The target is a diguanylate cyclase from Pseudomonadota, or possibly one domain of it: MNRTEQFRLLAKYNEWMNLKLYEAAASLPAEARQAERGAFFGSLHGTLQHIVAADTIWLRRFGSHARFADVLADCTALPQPPSLQGEEMEFEAMRARRVFLDRQILQWTDALGEDDLDQTLQYRSMNGSPGSRPMDGLLLHFFNHQTHHRGQATTLLSQAGADVGATDLLILVADI

The starting binder is a nanobody (VHH): EVQLVESGGGLVQAGGSLRLSCVASGITSRLLIMAWYRQPPGNERDWVATIYDDWIDYADSVKGRFTVSRDNAKNTLYLQMNSLEPEDTATYYCWDLLNSIWGQGTLVTVSS

Backbone model:
């Protein structure tokens, strides 16, 4: 499995998990999603909102590269999140945003070539500091960050009595 | 700039039907992620339905009675409302999630 195939697998896993997480979250009352539980971003809602904000920030950065400007044009059209916590979003608007982002990520990773992954992305952090990093390392960060915070979200869901189901990437890896 | 214009509201008896339209005009080329919201008199806006390609979701209170659809060639979003109840009385708004733009609203009044 080459690098582009690995990132396509991670994009599929990302969508698969987000559909299940949001289905489980939708089964809870709004008060349960918003309850302060001491998580890194406070609540289940805050955790999901952070993932959406961080993904939006990164997809806008990736879309600023000439190679991806067309395929990510709809992501770069999104407003810049005001903070790492993101803008306040009503749950159903956030869910629709998540579905949109996941489909953008799938189409973006389908367009990836191996040569793209050797390029450097130049970008600015939220405080305006310049960044310059290898594309493949940034894609690793992008998907790893989502999985890290989804782990927090699945714990919060389980504690609230909601069942997410299977979470193993292995399920999507072909049995040879 | 994008403008959203809702139409098709009016007075209807309980059990009746209405079809709302939302026409997008201006500089944007297409409707990607669109939603219907409603604001009952004296209350906050409530989510009604979202459409993004083949992904469609409805609020429990309208599921089975309301249908959202769109015609991309006309940049138009539709809400077909059947089996209307007095509780459906509200100003209905369309919302473009990508551009963060609301329409001006169309009033639906359902009489008993």

The site on the target is mostly helical. Its helices contribute Asp74, Ala77, Glu92, Ala93, Arg95, Ala96, Arg97, Val99, Phe100, Arg103 and Gln104, while Leu78, Pro79 and Glu90 lie in loops. Residues are numbered sequentially along each chain, with no antibody numbering scheme.

Each design is made from the best one so far, called the parent sequence, and is compared with it. All structures and outcomes here reflect a computer model's view of the interface, and none comes from a lab measurement.

## Design 1: position 57

What happens when D57Y puts an aromatic ring in place of an acid in CDR2?

Prediction: binding is far weaker, and the model cannot place the nanobody with confidence. In the parent sequence, the binder's Asp57 forms a salt bridge with the target's Arg95, but also lies near the like charge of Glu92. Tyrosine removes both the attraction and the repulsion while adding considerable bulk. The ring may be hard to accommodate, though without a reliable pose that is a guess. The swap is dropped.

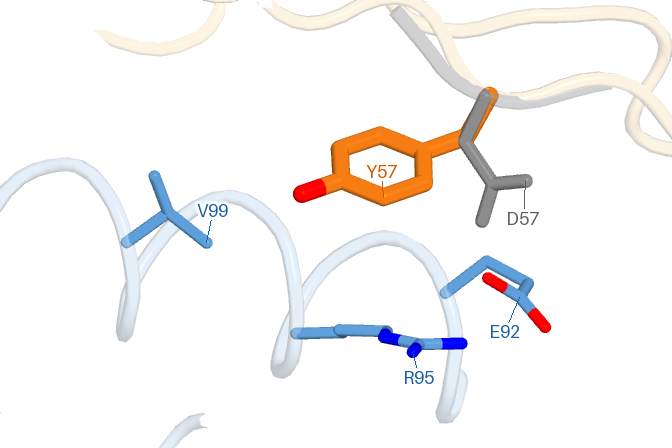
D57Y laid onto the parent's pose near the target's Glu92, Arg95 and Val99, with the old side chain gray, the new one orange and target residues blue. These views use one predicted model apiece and draw its polar contacts as dashes; the text goes by what most predictions agree on, which may be fewer bonds.

## Design 2: position 53

Does D53E, which lengthens a CDR2 acid by one carbon, make a difference?

Prediction: binding is stronger. The binder's Asp53 only grazes the target's Arg103, whereas Glu53 forms a salt bridge with it. The charge is unchanged, so the extra reach is the likely benefit. The binder's Asp57 also loses its unfavorable closeness to the target's Glu92. This design becomes the parent sequence.

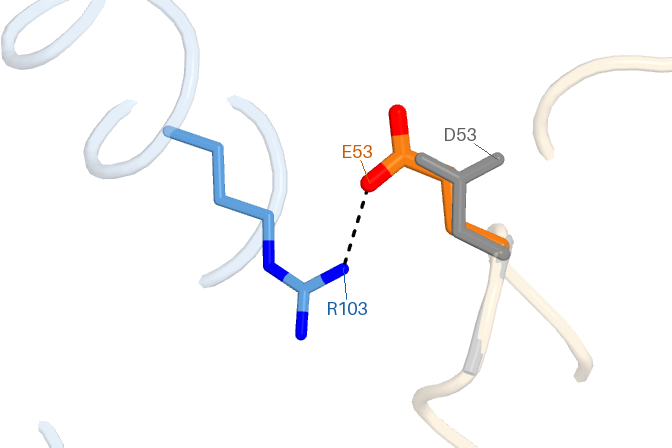
D53E beside the target's Arg103.

## Design 3: position 55

How does the nanobody fare with W55Q, a smaller, polar residue in CDR2?

Prediction: it binds much more weakly, and no dependable pose emerges. The binder's Trp55 lies against the target's Arg95, Ala96 and Val99. Its broad, flat ring suits a helix surface made of small nonpolar groups and the hydrocarbon stem of an arginine. Glutamine probably cannot cover that surface. Trp55 stays.

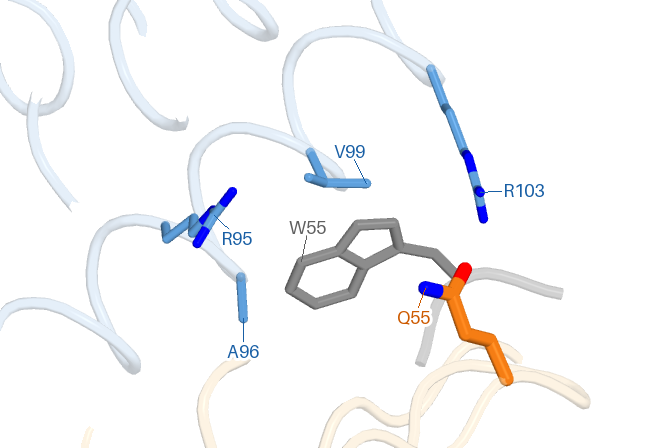
W55Q with the target's Arg95, Ala96, Val99 and Arg103.

## Design 4: positions 33 and 99

What comes of I33L/N99R, one swap in CDR1 and the other in CDR3?

Prediction: the pair strengthens binding. The binder's Ile33 rests on the target's Phe100, while Leu33, which branches farther from the backbone, rests on Ala96 instead. The binder's Leu98 also picks up packing against the target's Arg97. Binder position 99 has no lasting contact as either asparagine or arginine. Rearranged nonpolar packing is a plausible explanation, but neither swap can be credited separately. Both are carried forward.

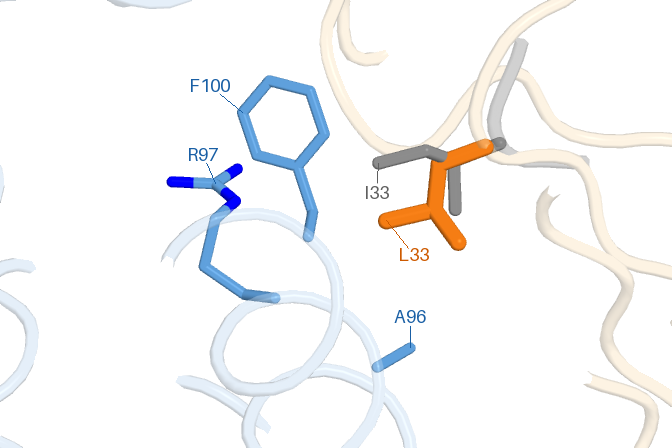
I33L among the target's Ala96, Arg97 and Phe100.

## Design 5: positions 30 and 98

What is the effect of R30Y/L98S, again pairing CDR1 with CDR3?

Prediction: binding becomes far weaker, with the nanobody's placement left uncertain. In the parent sequence, the binder's Arg30 makes a salt bridge with the target's Asp74, and its Leu98 packs against the target's Leu78, Arg97 and Phe100. Tyrosine lacks the positive charge for the first role, and serine lacks the nonpolar surface for the second. Either loss, or both, could be responsible. Neither swap is kept.

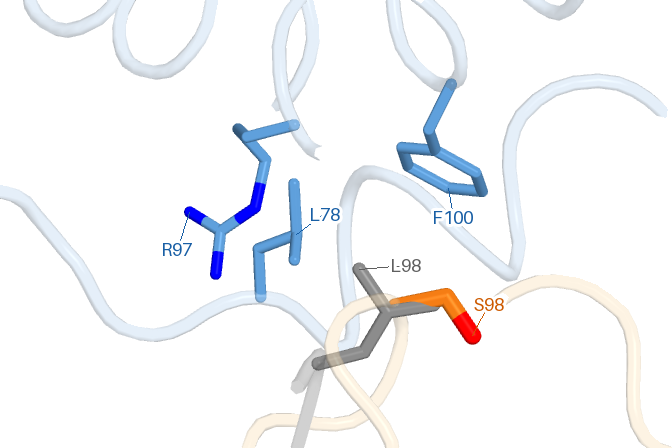
L98S near the target's Leu78, Arg97 and Phe100.

## Design 6: position 98

What does L98F do by placing a larger hydrophobic side chain in CDR3?

Prediction: much weaker binding. The binder's Phe98 still meets the target's Leu78 and Phe100, gives up Arg97, and extends to Asp74 and Ala77. These contacts alone do not explain so large a setback. The rigid ring may fit the space poorly, and touching more of the target need not mean fitting it better. The parent sequence keeps Leu98.

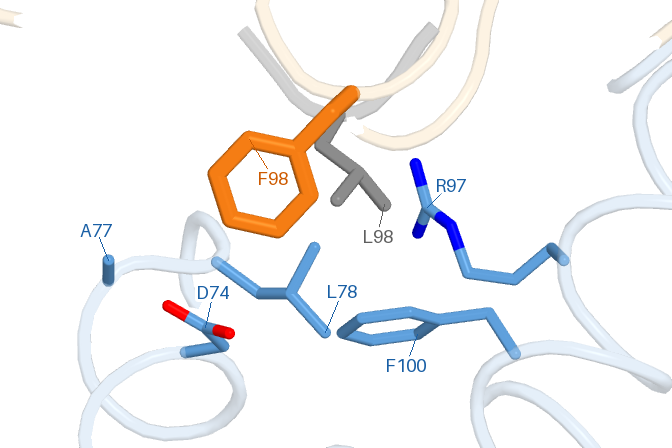
L98F with the target's Asp74, Ala77, Leu78, Arg97 and Phe100.

## Design 7: position 53

With Leu33 and Arg99 now in the binder, what follows from restoring the original aspartate through E53D?

Prediction: binding is weaker. The salt bridge with the target's Arg103 fades to a glancing touch, and the binder's Asp57 again sits near the target's Glu92. The binder's Leu32 gains packing on the target's Phe100, apparently too little to compensate. This mirrors design 2 and supports the idea that position 53 needs reach. Glu53 is retained.

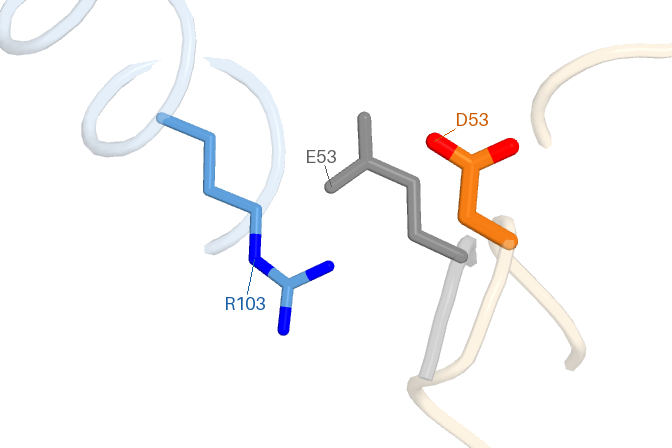
E53D next to the target's Arg103.

## Design 8: positions 52 and 97

How does Y52I/L97Y turn out, removing a tyrosine from CDR2 and adding one to CDR3?

Prediction: binding is far weaker, and the model settles on no convincing arrangement. In the parent sequence, the binder's Tyr52 spreads over the target's Val99, Phe100 and Arg103. The binder's Leu97 sits on the target's Ala93 and has a backbone hydrogen bond with Arg97. Isoleucine may cover too little at position 52, or tyrosine may crowd the helix at position 97; this design cannot separate the two. Both swaps are discarded.

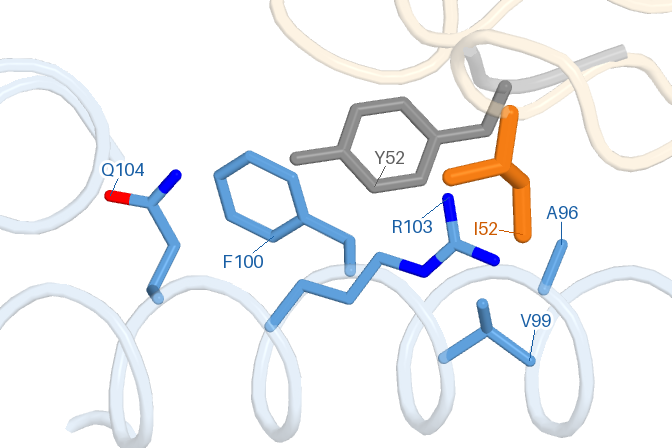
Y52I laid onto the parent's pose, with the target's Ala96, Val99, Phe100, Arg103 and Gln104.

## Design 9: positions 33 and 97

What if L33W/L97A enlarges a CDR1 side chain and shrinks one in CDR3?

Prediction: the result is much weaker binding, without a trustworthy pose. The binder's Leu33 and Leu97 rest on the target's Ala96 and Ala93, respectively. Alanines let a partner come close to the helix, so tryptophan could be too bulky at position 33, while alanine could leave a gap at position 97. Which matters more is unknown. The parent sequence is unchanged.

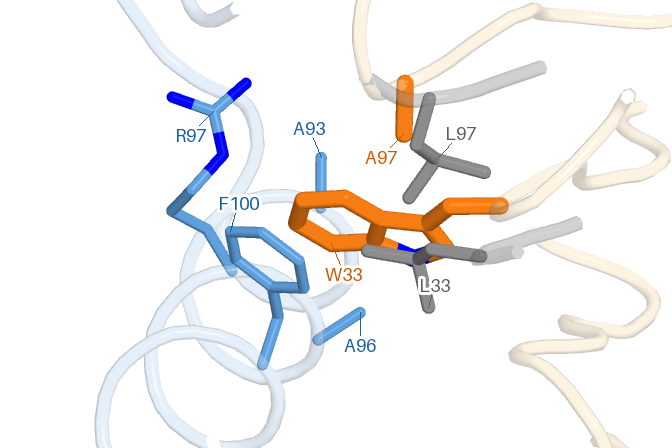
L33W/L97A near the target's Ala93, Ala96, Arg97 and Phe100.

## Design 10: position 98

How does the interface respond to L98V, a shorter branched side chain in CDR3?

Prediction: binding grows stronger. The binder's Val98 keeps the target's Leu78 and Phe100 as neighbors and exchanges Arg97 for Ala77. The binder's Leu33 now reaches the target's Phe100 as well. Phenylalanine at position 98 also touched Ala77 yet fared poorly, so that contact is unlikely to be the whole reason. More plausibly, a compact side chain lets the surrounding residues settle closer. Val98 joins the parent sequence.

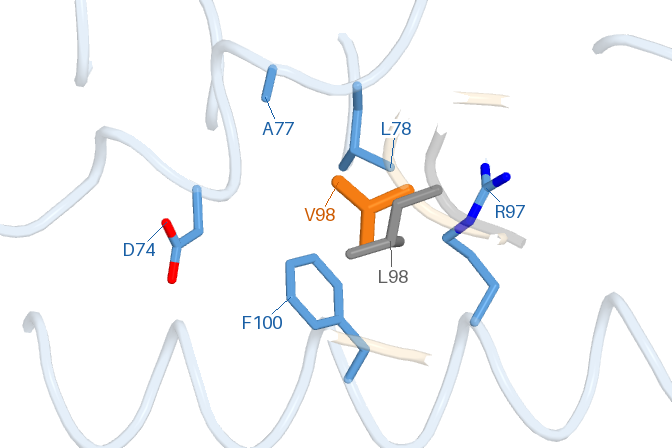
L98V among the target's Asp74, Ala77, Leu78, Arg97 and Phe100.

## Design 11: position 53

What changes when E53Q keeps this CDR2 side chain's length but removes its charge?

Prediction: binding stays about the same. The binder's Gln53 makes a hydrogen bond with the target's Arg103 in place of the salt bridge. Since aspartate has the charge and does worse, reaching Arg103 with a polar group seems to matter more than being negative. With no clear gain, the parent sequence keeps Glu53.

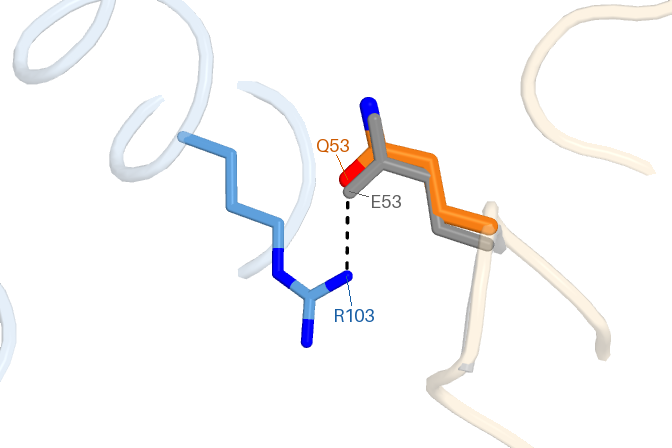
E53Q alongside the target's Arg103.

## Design 12: position 54

And what about D54S, which removes the neighboring charge in CDR2?

Prediction: binding weakens. The binder's Asp54 has its own salt bridge with the target's Arg103, while Ser54 holds no consistent contact with the target. Unlike glutamine at position 53, the short serine supplies no replacement bond, which probably accounts for the difference. Asp54 remains.

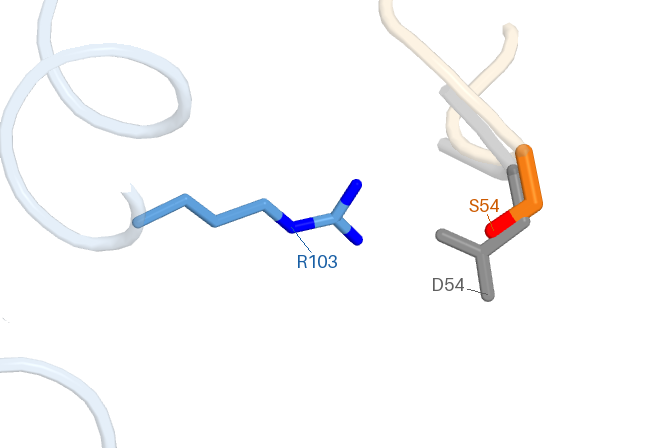
D54S near the target's Arg103.

## Design 13: positions 32 and 57

Where does L32I/D57M lead, with one swap each in CDR1 and CDR2?

Prediction: it leads to stronger binding. The binder's Leu32 packs against the target's Asp74, and Ile32 keeps that contact while adding Phe100. Binder position 57 only brushes the target's Arg95, both as aspartate in this parent and as methionine. The added packing may explain the gain, but the swaps are not tested apart. An acid is evidently dispensable at position 57 here, which hints that tyrosine's rigid bulk was the trouble in design 1. Both swaps pass into the parent sequence.

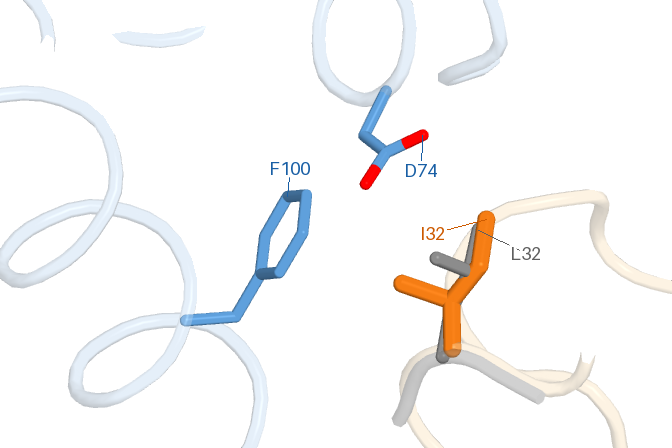
L32I with the target's Asp74 and Phe100.

## Design 14: position 98

Alongside Ile32 and Met57, how does a return to leucine through V98L compare?

Prediction: binding is weaker than with valine. The binder's Leu98 regains the target's Arg97 and leaves Ala77. Elsewhere, the binder's Leu33 loses the target's Phe100, and its Tyr52 loses a hydrogen bond with the target's Gln104. A larger residue at position 98 thus appears to disturb the fit beyond its immediate surroundings. Val98 is kept.

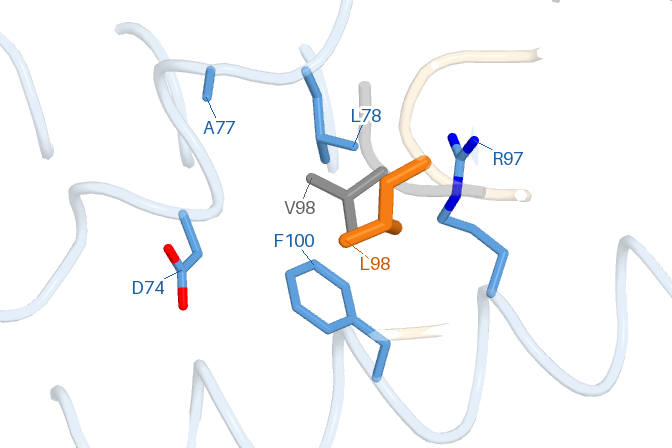
V98L with the target's Asp74, Ala77, Leu78, Arg97 and Phe100.

## Design 15: positions 33 and 52

What results from L33V/Y52I, which trims side chains in CDR1 and CDR2?

Prediction: binding is far weaker. The binder's Val33 keeps the target's Phe100 but loses Ala96. The binder's Ile52 packs on the target's Ala96 and Val99 and has a backbone hydrogen bond with Arg103, giving up tyrosine's packing on Phe100 and Arg103 and its bond to Gln104.

The changes spread. Although the binder's Leu97 gains packing on the target's Ala96 and Arg97, its Arg30 loses the salt bridge to Asp74, its Tyr37 no longer packs on Glu90, and its Trp55 leaves Ala96. This suggests a shift of the whole interface. Both designs containing Y52I fare badly, which casts suspicion on that swap without isolating it. Neither swap is adopted.

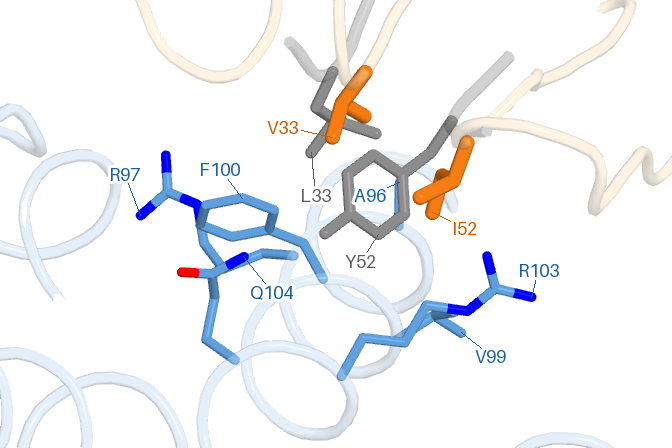
L33V/Y52I among the target's Ala96, Arg97, Val99, Phe100, Arg103 and Gln104.

## The best design

Design 13 is the best overall, carrying L32I/I33L/D53E/D57M/L98V/N99R relative to the start. Its predicted binding is far stronger than the starting nanobody's, and its interface is modelled with confidence.

Its sequence is: EVQLVESGGGLVQAGGSLRLSCVASGITSRLILMAWYRQPPGNERDWVATIYEDWIMYADSVKGRFTVSRDNAKNTLYLQMNSLEPEDTATYYCWDLVRSIWGQGTLVTVSS

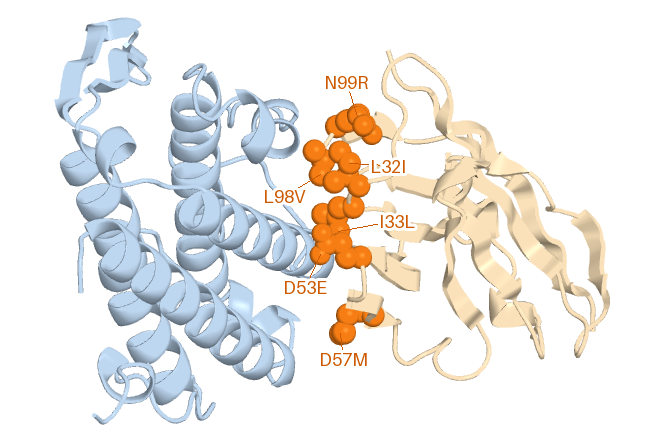
The whole final complex, with the target pale blue, the binder pale orange and the side chains that differ from the start as orange spheres.

## What this target wants

The predictions favor close nonpolar packing around the target's Phe100, supplied by the binder's Ile32, Leu33, Tyr52 and Val98. The clearest preference is at position 98, where compact valine does better than leucine and phenylalanine does far worse. They also favor the broad ring of the binder's Trp55 over the target's Ala96 and Val99.

The target's Arg103 is best served by a long polar side chain at binder position 53, either glutamate or glutamine, together with aspartate at position 54.

The binder's Arg30 pairs with the target's Asp74, its Leu97 covers Ala93, and its Tyr52 bonds to Gln104. These look worth keeping, although they are changed only in paired swaps. The binder's Tyr37, Trp47 and Trp95 meet the target's Glu90, Glu92 and Ala93, respectively, and are never varied.

The predictions argue against tyrosine at binder position 57, phenylalanine at 98, glutamine at 55, and side chains that fall short of the target's Arg103, such as aspartate at 53 or serine at 54.